Nanobody variants against an Acinetobacter carboxypeptidase regulatory-like domain-containing protein

Target sequence: MPLKLIRNLPPKGKQIITTMNQNQGFGMVKGTTKQKGNTYSSVPVCIFRRDNRLLLWETTSKEDGSYFFRNLAVGLECFVIAFDPNKHFNALIQDRVIVK

Starting nanobody, numbered sequentially along the chain: EVQLLESGGGEVQPGGSLRLSCAASGFTFGDVITSWYRQAPGKQREWVSTIIIQGSIYYAESVKGRFTISRDNAKNTLYLQMSSLRAEDTAVYYCAKLVPEDDDSGNRLTISYYWGQGTLVTVKP

A model of the two together, with the target as the first chain:
Amino acid sequence: MPLKLIRNLPPKGKQIITTMNQNQGFGMVKGTTKQKGNTYSSVPVCIFRRDNRLLLWETTSKEDGSYFFRNLAVGLECFVIAFDPNKHFNALIQDRVIVK
Amino acid sequence: EVQLLESGGGEVQPGGSLRLSCAASGFTFGDVITSWYRQAPGKQREWVSTIIIQGSIYYAESVKGRFTISRDNAKNTLYLQMSSLRAEDTAVYYCAKLVPEDDDSGNRLTISYYWGQGTLVTVKP
Repeated sequence: MPLKLIRNLPPKGKQIITTMNQNQGFGMVKGTTKQKGNTYSSVPVCIFRRDNRLLLWETTSKEDGSYFFRNLAVGLECFVIAFDPNKHFNALIQDRVIVK
Repeated sequence: EVQLLESGGGEVQPGGSLRLSCAASGFTFGDVITSWYRQAPGKQREWVSTIIIQGSIYYAESVKGRFTISRDNAKNTLYLQMSSLRAEDTAVYYCAKLVPEDDDSGNRLTISYYWGQGTLVTVKP
């Protein structure tokens, strides 16, 4: 009778999810930075977890004004802050952004 | 209670250097977005530099290459190293923090700005 190998390996998929921190996954948030309806490039953008204000990631909007955050847990409720360095580094907030 | 205390201002000749400090109590600089602003007599307060939580740094065009923002999280102190100072740098300099806070109802977040008392920098003509 062969010795049954007892593996301490996690279940597939679930272990990959459980070894990531709770903010990580395969979800995404995307948007654009605009000034009075026009594209506004090179704007610093930060995304935070809403319930604890934890900074999740930071990026800079592209020449076309687009930005996106990936590798976030689907369903995470966030807020996004954009900073306009040409207007005295004003902070603009978009609340209740859901990672999809 | 949150407090921001600026120091290090004074008189300096053109081309000189100063280091401004901002000591904080009631919060940790590493957990917030922090900035330097300045206000010259008769002018609106203007942005100088910002360091965001993970350490990315931004400067107003007028100070790039001359000013350096930094922080020391162990001392809970924000710095502005100023060099190649010019008469137009004369102003009261303010340390600020930007905090996302719930409104009174808890329905949404807004950004609250917290200011120090300021420190005067005078660059002689």

Nothing was measured in the lab, and every structure and outcome here is a computational prediction.

1. The first variant changed binder serine 56 to asparagine in CDR2 and tyrosine 113 to tryptophan in CDR3. Ser56 had hydrogen-bonded to target Glu58, and Tyr113 to the backbone of target Ala91. The pair scored far below the starting design, which remained the current lead. No reliable binding pose emerged. Either larger side chain may have disrupted a hydrogen bond.

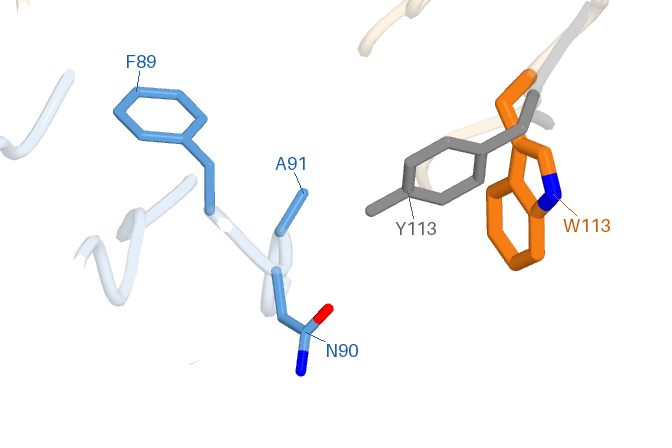
Tyrosine 113 (gray) to tryptophan (orange), laid onto the earlier pose, with target Phe89, Asn90 and Ala91 in blue. These views use one predicted model apiece and draw its polar contacts as dashes; the description keeps to bonds found in a majority of the models.

2. Binder serine 56 to isoleucine altered the hydrogen-bond partner of target Glu58 alone. Predicted affinity fell, and the edit was dropped. The binder's placement became uncertain. Isoleucine has no hydroxyl to offer a carboxylate, so a small hydrogen-bond donor probably suited this site better.

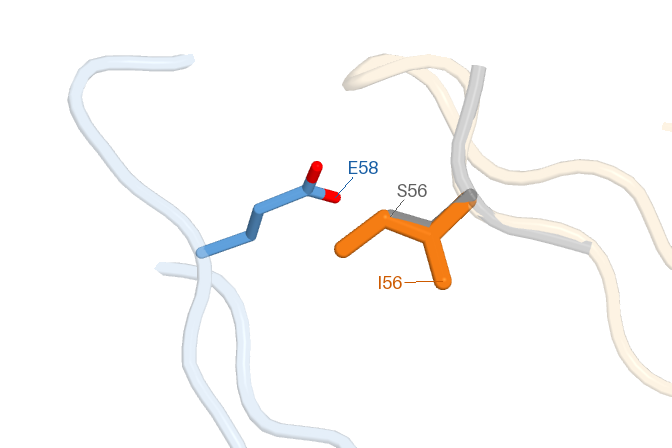
Serine 56 to isoleucine, overlaid on the earlier pose beside target Glu58.

3. In CDR3, aspartate 102 to glutamate lengthened a side chain that had formed salt bridges with target Arg50 and Arg53. The edit was predicted to destabilize the complex severely and was not kept. No dependable pose was found. Since the charge was unchanged, the extra methylene may have fitted poorly in this particular design.

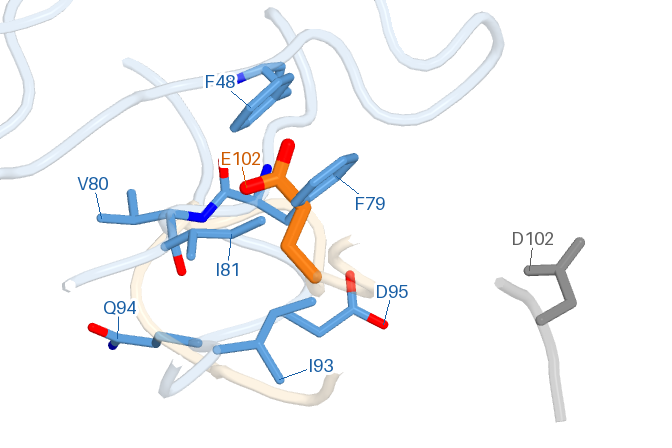
Aspartate 102 to glutamate, superimposed on the earlier pose with target Phe48, Phe79, Ile81 and Ile93.

4. Tyrosine 58 to tryptophan in CDR2 was combined with leucine 109 to isoleucine in CDR3. Tyr58 had rested on target Pro44 and Phe89. Leu109 had contacted target Arg50, Phe79, Ile93 and Asp95, with a backbone hydrogen bond to the last. The variant was expected to enhance affinity and became the current lead. Both new residues kept those contacts, Trp58 also reached target Thr60, and binder Gln54 met target Glu58. The broader ring or the branching of isoleucine could have improved the fit, but neither edit was isolated.

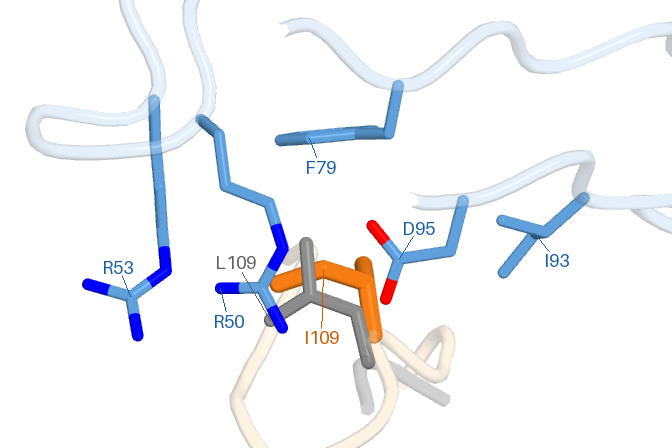
Leucine 109 to isoleucine among target Arg50, Arg53, Phe79, Ile93 and Asp95.

5. Binder isoleucine 109 to phenylalanine replaced the residue lying against target Arg50, Phe79, Ile93 and Asp95. Predicted affinity fell sharply, so Ile109 stayed. The complex could not be modelled with confidence. A rigid ring was probably too bulky for a site that had accepted leucine and isoleucine.

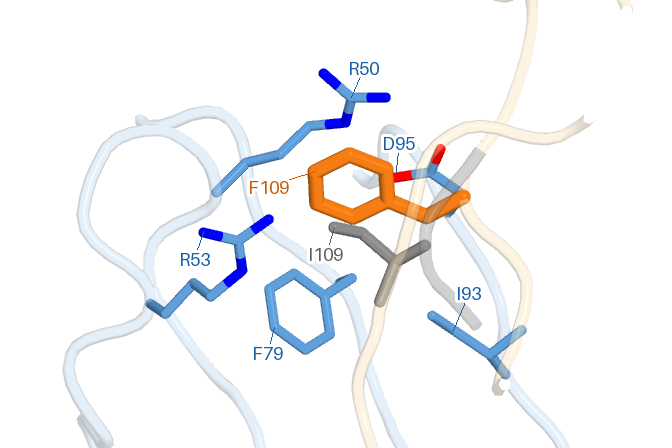
Isoleucine 109 to phenylalanine with target Arg50, Arg53, Phe79, Ile93 and Asp95.

6. Two CDR3 edits followed, glycine 106 to glutamate and isoleucine 109 to glutamate. Gly106 had made a backbone hydrogen bond to target Arg96, while Ile109 had touched target Arg50, Phe79, Ile93 and Asp95. The combination was predicted to be strongly deleterious and was discarded. Its pose was unresolved. A carboxylate among hydrophobic groups and beside an aspartate may have been costly, as may the loss of glycine's flexibility.

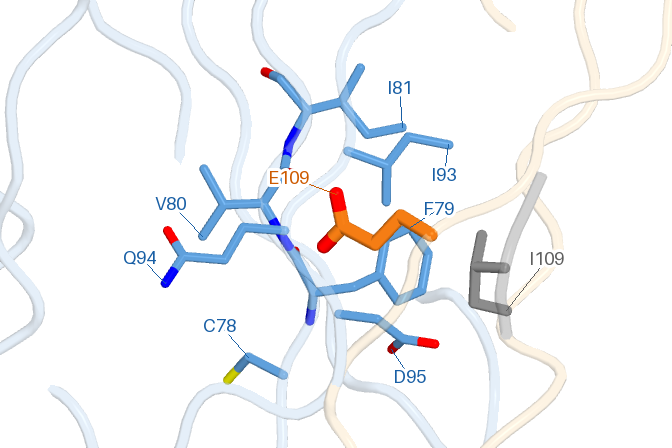
Isoleucine 109 to glutamate, placed on the earlier pose near target Phe79, Ile81, Ile93 and Asp95.

7. In CDR2, glutamine 54 to leucine removed an amide that had lain against target Leu55 and Glu58. The edit was predicted to stabilize the complex and was carried forward. Leu54 kept both contacts and added target Trp57 and a backbone hydrogen bond to target Glu58. Binder Ser56 also gained a backbone hydrogen bond to that glutamate, and binder Trp58 reached target Val43. Better hydrophobic packing probably settled the loop against the target strand.

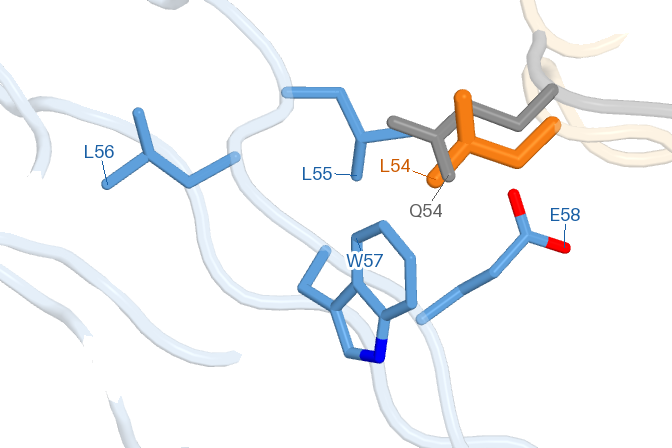
Glutamine 54 to leucine beside target Leu55, Leu56, Trp57 and Glu58.

8. Binder tryptophan 58 to methionine replaced the ring covering target Val43, Pro44, Thr60 and Phe89. This variant scored far below the current lead and was set aside. Met58 retained target Pro44 and Phe89 but traded the other two for Phe83 and Pro85. Contacts shifted elsewhere too, with binder Ile52, Leu54 and Ile111 losing target Cys46, Trp57 and Ile81, respectively. A flat aromatic ring may have seated the binder in a way a flexible chain could not.

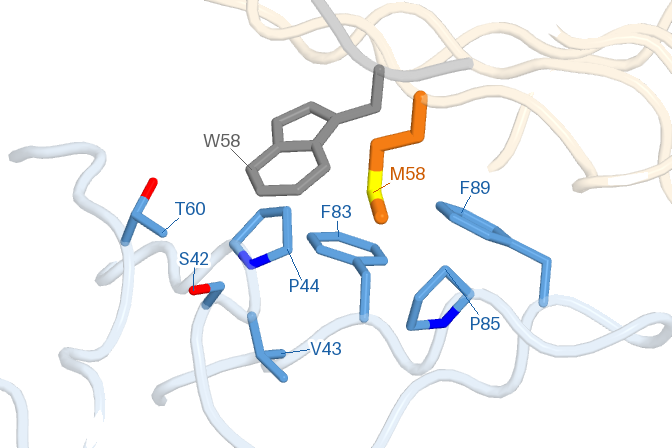
Tryptophan 58 to methionine with target Val43, Pro44, Thr60, Phe83, Pro85 and Phe89.

9. Binder leucine 54 to isoleucine was paired with tyrosine 113 to methionine. Leu54 had engaged target Leu55, Trp57 and Glu58, whereas Tyr113 by now only grazed target Phe89. The pair was expected to reduce affinity greatly, and neither edit was kept. No trustworthy pose remained. Branching closer to the backbone could have disturbed CDR2, but the lost aromatic ring could equally have been responsible.

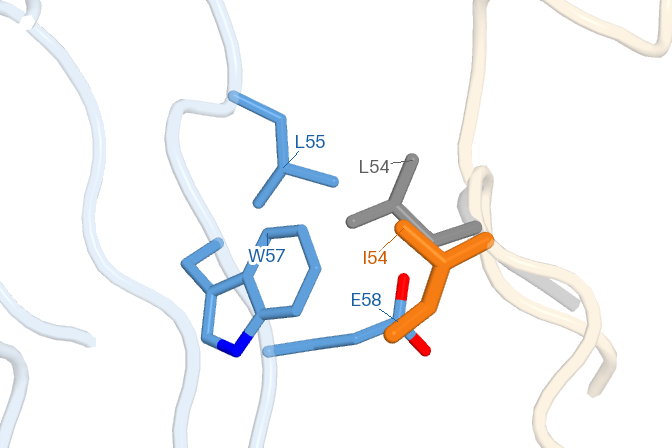
Leucine 54 to isoleucine, laid onto the earlier pose with target Leu55, Trp57 and Glu58.

10. Binder tyrosine 113 to isoleucine changed only the residue that brushed target Phe89. Predicted affinity fell steeply, leaving the current lead in place. The variant had no well-defined pose, and so slight a contact did not explain the loss. Tyrosine may have supported the shape of CDR3, which would fit the poor results of the variants carrying tryptophan or methionine there.

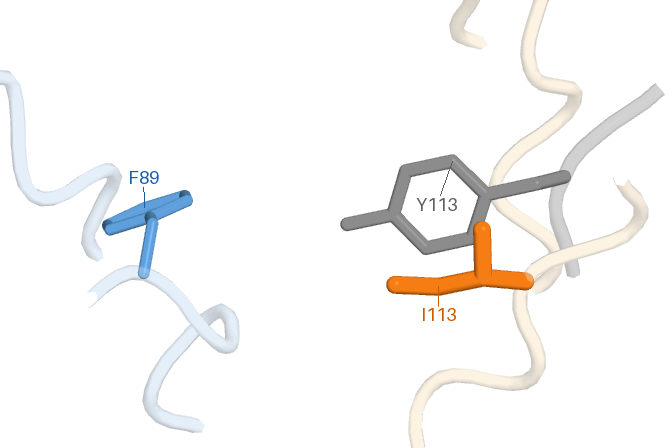
Tyrosine 113 to isoleucine next to target Phe89.

11. Binder leucine 54 to aspartate put a charge on the residue contacting target Leu55, Trp57 and Glu58. It was predicted to be highly deleterious, and Leu54 was retained. The binder could not be placed reliably. Aspartate likely gave up hydrophobic packing while bringing a like charge near the target glutamate.

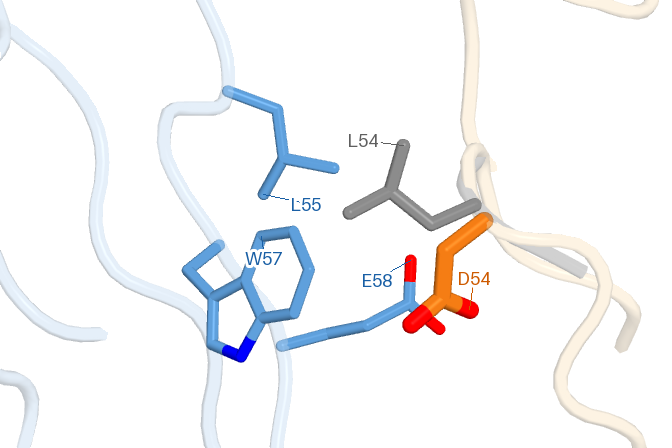
Leucine 54 to aspartate, overlaid on the earlier pose with target Leu55, Trp57 and Glu58.

12. Glycine 55 to lysine in CDR2 came with isoleucine 111 to tyrosine in CDR3. Gly55 had made marginal contact with target Glu58, and Ile111 had sat against target Ile81 and Ala91. The variant scored far below the current lead and was dropped. No convincing complex was modelled. Lysine may have strained the CDR2 turn, or tyrosine may have crowded a compact hydrophobic patch.

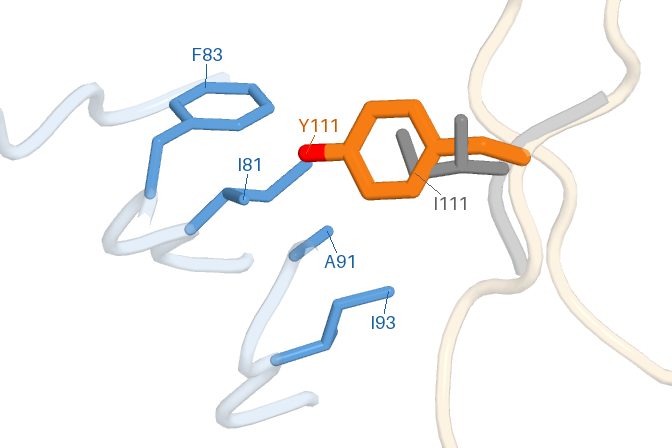
Isoleucine 111 to tyrosine, superimposed on the earlier pose with target Ile81, Phe83, Ala91 and Ile93.

13. In CDR2, isoleucine 52 to leucine moved the branch point of a side chain touching target Cys46 and Glu58. Predicted affinity rose, making this the current lead. Leu52 kept target Glu58 and exchanged Cys46 for Phe89. Binder Gly106 regained its backbone hydrogen bond to target Arg96, while binder Ile111 lost target Ile81. With size unchanged, the benefit probably came from shape.

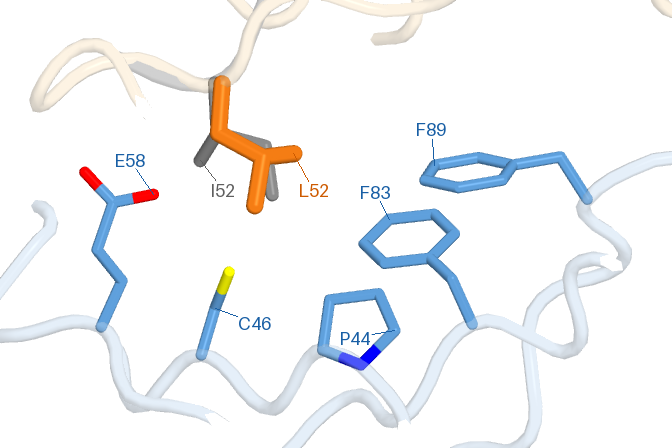
Isoleucine 52 to leucine among target Pro44, Cys46, Glu58, Phe83 and Phe89.

14. Binder leucine 52 to tyrosine enlarged the residue resting on target Glu58 and Phe89. The edit was predicted to destabilize the complex markedly and was rejected. Tyr52 lay instead against target Pro44, Cys46 and Phe83. Target Phe89 lost binder Thr50 and Trp58 and met binder Tyr37 and Tyr113, and the bond to target Arg96 disappeared. The ring seemed too large to fit without rearranging its neighbours.

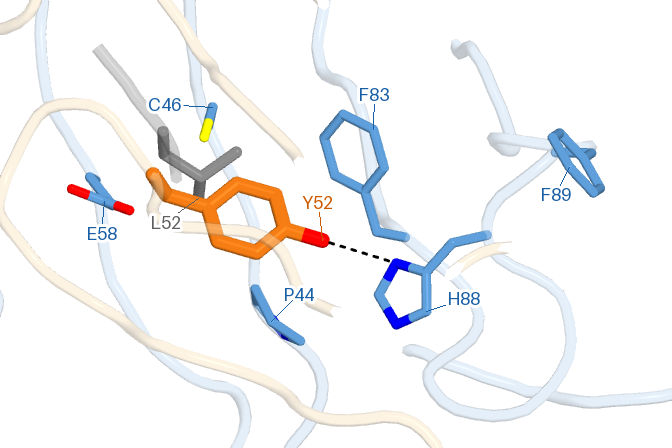
Leucine 52 to tyrosine with target Pro44, Cys46, Glu58, Phe83 and Phe89.

15. In CDR3, threonine 110 to leucine altered a residue that had only skimmed target Ile93. It was expected to reduce affinity greatly, so Thr110 stayed. The pose became uncertain, and the contacts offered no explanation. Threonine's preference for an extended backbone may have helped to orient binder Ile109 and Ile111.

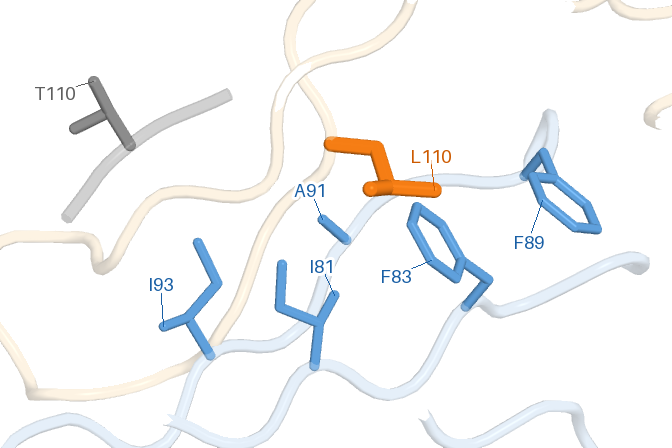
Threonine 110 to leucine, placed on the earlier pose with target Ile81, Phe83, Phe89, Ala91 and Ile93.

16. Isoleucine 53 to valine in CDR2 accompanied arginine 108 to serine in CDR3. Ile53 had leaned on target Leu55, and Arg108 had scarcely reached target Arg50 and Asp95. The pair was predicted to be neutral and was not adopted. Both new residues kept those contacts. Binder Ile111 recovered target Ile81, while binder Gly106 lost its bond to target Arg96 and binder Ile109 its packing against target Asp95. Neither edited position appeared to need its full side chain.

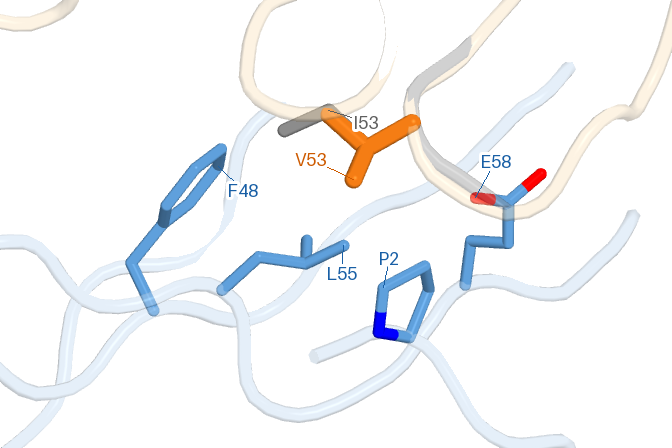
Isoleucine 53 to valine near target Pro2, Phe48, Leu55 and Glu58.

17. Binder isoleucine 53 to proline was combined with aspartate 102 to glutamate. Ile53 had touched target Leu55, and Asp102 had bridged target Arg50 and Arg53. The variant scored about level with the current lead, which was retained. Pro53 kept its contact, but Glu102 paired only with target Arg50. Binder Leu52 swapped target Phe89 for Cys46, binder Pro100 gained target Ile81, and binder Ile109 lost its hold on target Asp95. The contrast with variant 3 suggested that the cost of glutamate depended on the rest of the binder.

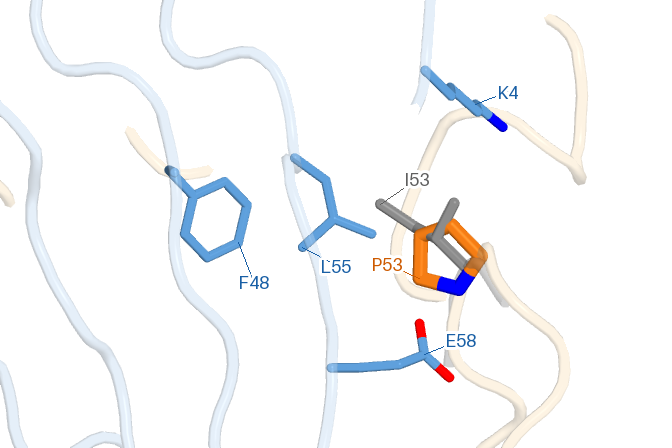
Isoleucine 53 to proline near target Lys4, Phe48, Leu55 and Glu58.

18. Glycine 30 to serine in CDR1 was paired with tryptophan 58 to tyrosine in CDR2. Gly30 had made no consistent target contact, while Trp58 had covered target Pro44, Thr60 and Phe89. The pair was predicted to be beneficial and became the current lead. Ser30 likewise had no steady partner, while Tyr58 kept target Pro44 and Phe89 and hydrogen-bonded to target Thr60. Binder Leu52 and Ile111 gained target Cys46 and Ile81, respectively, and binder Gly106 lost its bond to target Arg96. The new hydrogen bond plausibly helped, though an indirect effect of Ser30 could not be excluded.

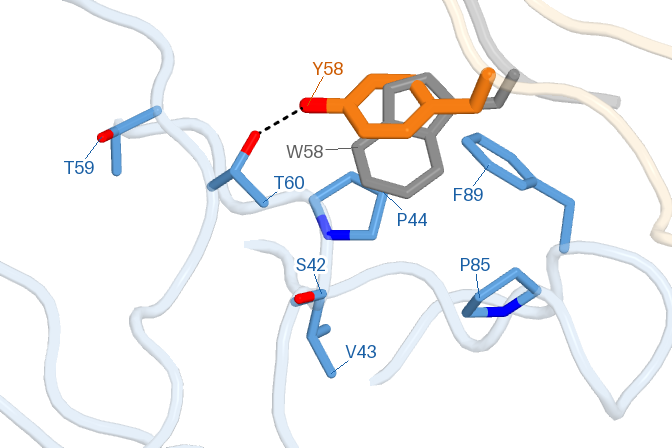
Tryptophan 58 to tyrosine with target Pro44, Thr60, Pro85 and Phe89.

Variant 18 was the best overall, scoring far above the start with a confidently predicted interface. Its net edits were glycine 30 to serine, isoleucine 52 to leucine, glutamine 54 to leucine and leucine 109 to isoleucine.

Final sequence: EVQLLESGGGEVQPGGSLRLSCAASGFTFSDVITSWYRQAPGKQREWVSTILILGSIYYAESVKGRFTISRDNAKNTLYLQMSSLRAEDTAVYYCAKLVPEDDDSGNRITISYYWGQGTLVTVKP

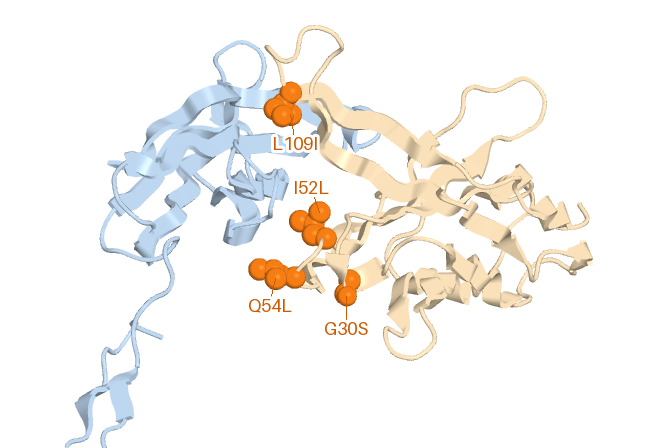
The whole final complex, with the target pale blue, the binder pale orange and side chains that differ from the start as orange spheres.

The predictions favored a binder whose CDR2 residues 53 to 56 made backbone hydrogen bonds to target Glu58, reinforced by the hydroxyl of binder Ser56. Leucine was preferred at binder position 52, against target Cys46, and at 54, against target Leu55 and Trp57. Binder position 58 did best with an aromatic ring over target Pro44 and Phe89. Binder Ile33, Tyr37, Trp47 and Thr50 together covered target Phe83, Pro85, His88 and Phe89, but were never varied.

In CDR3, the predictions favored Asp102 paired with target Arg50 and Arg53, and branched aliphatic residues at 109 and 111 over target Phe79, Ile81, Ala91 and Ile93. Binder Thr110 and Tyr113 appeared worth keeping despite little direct contact. The binder features to avoid, by these predictions, were aromatic bulk at 52 or 109, negative charge at 54, isoleucine at 56 and methionine at 58, and, on the weaker evidence of paired edits, charge at 109 or a ring at 111.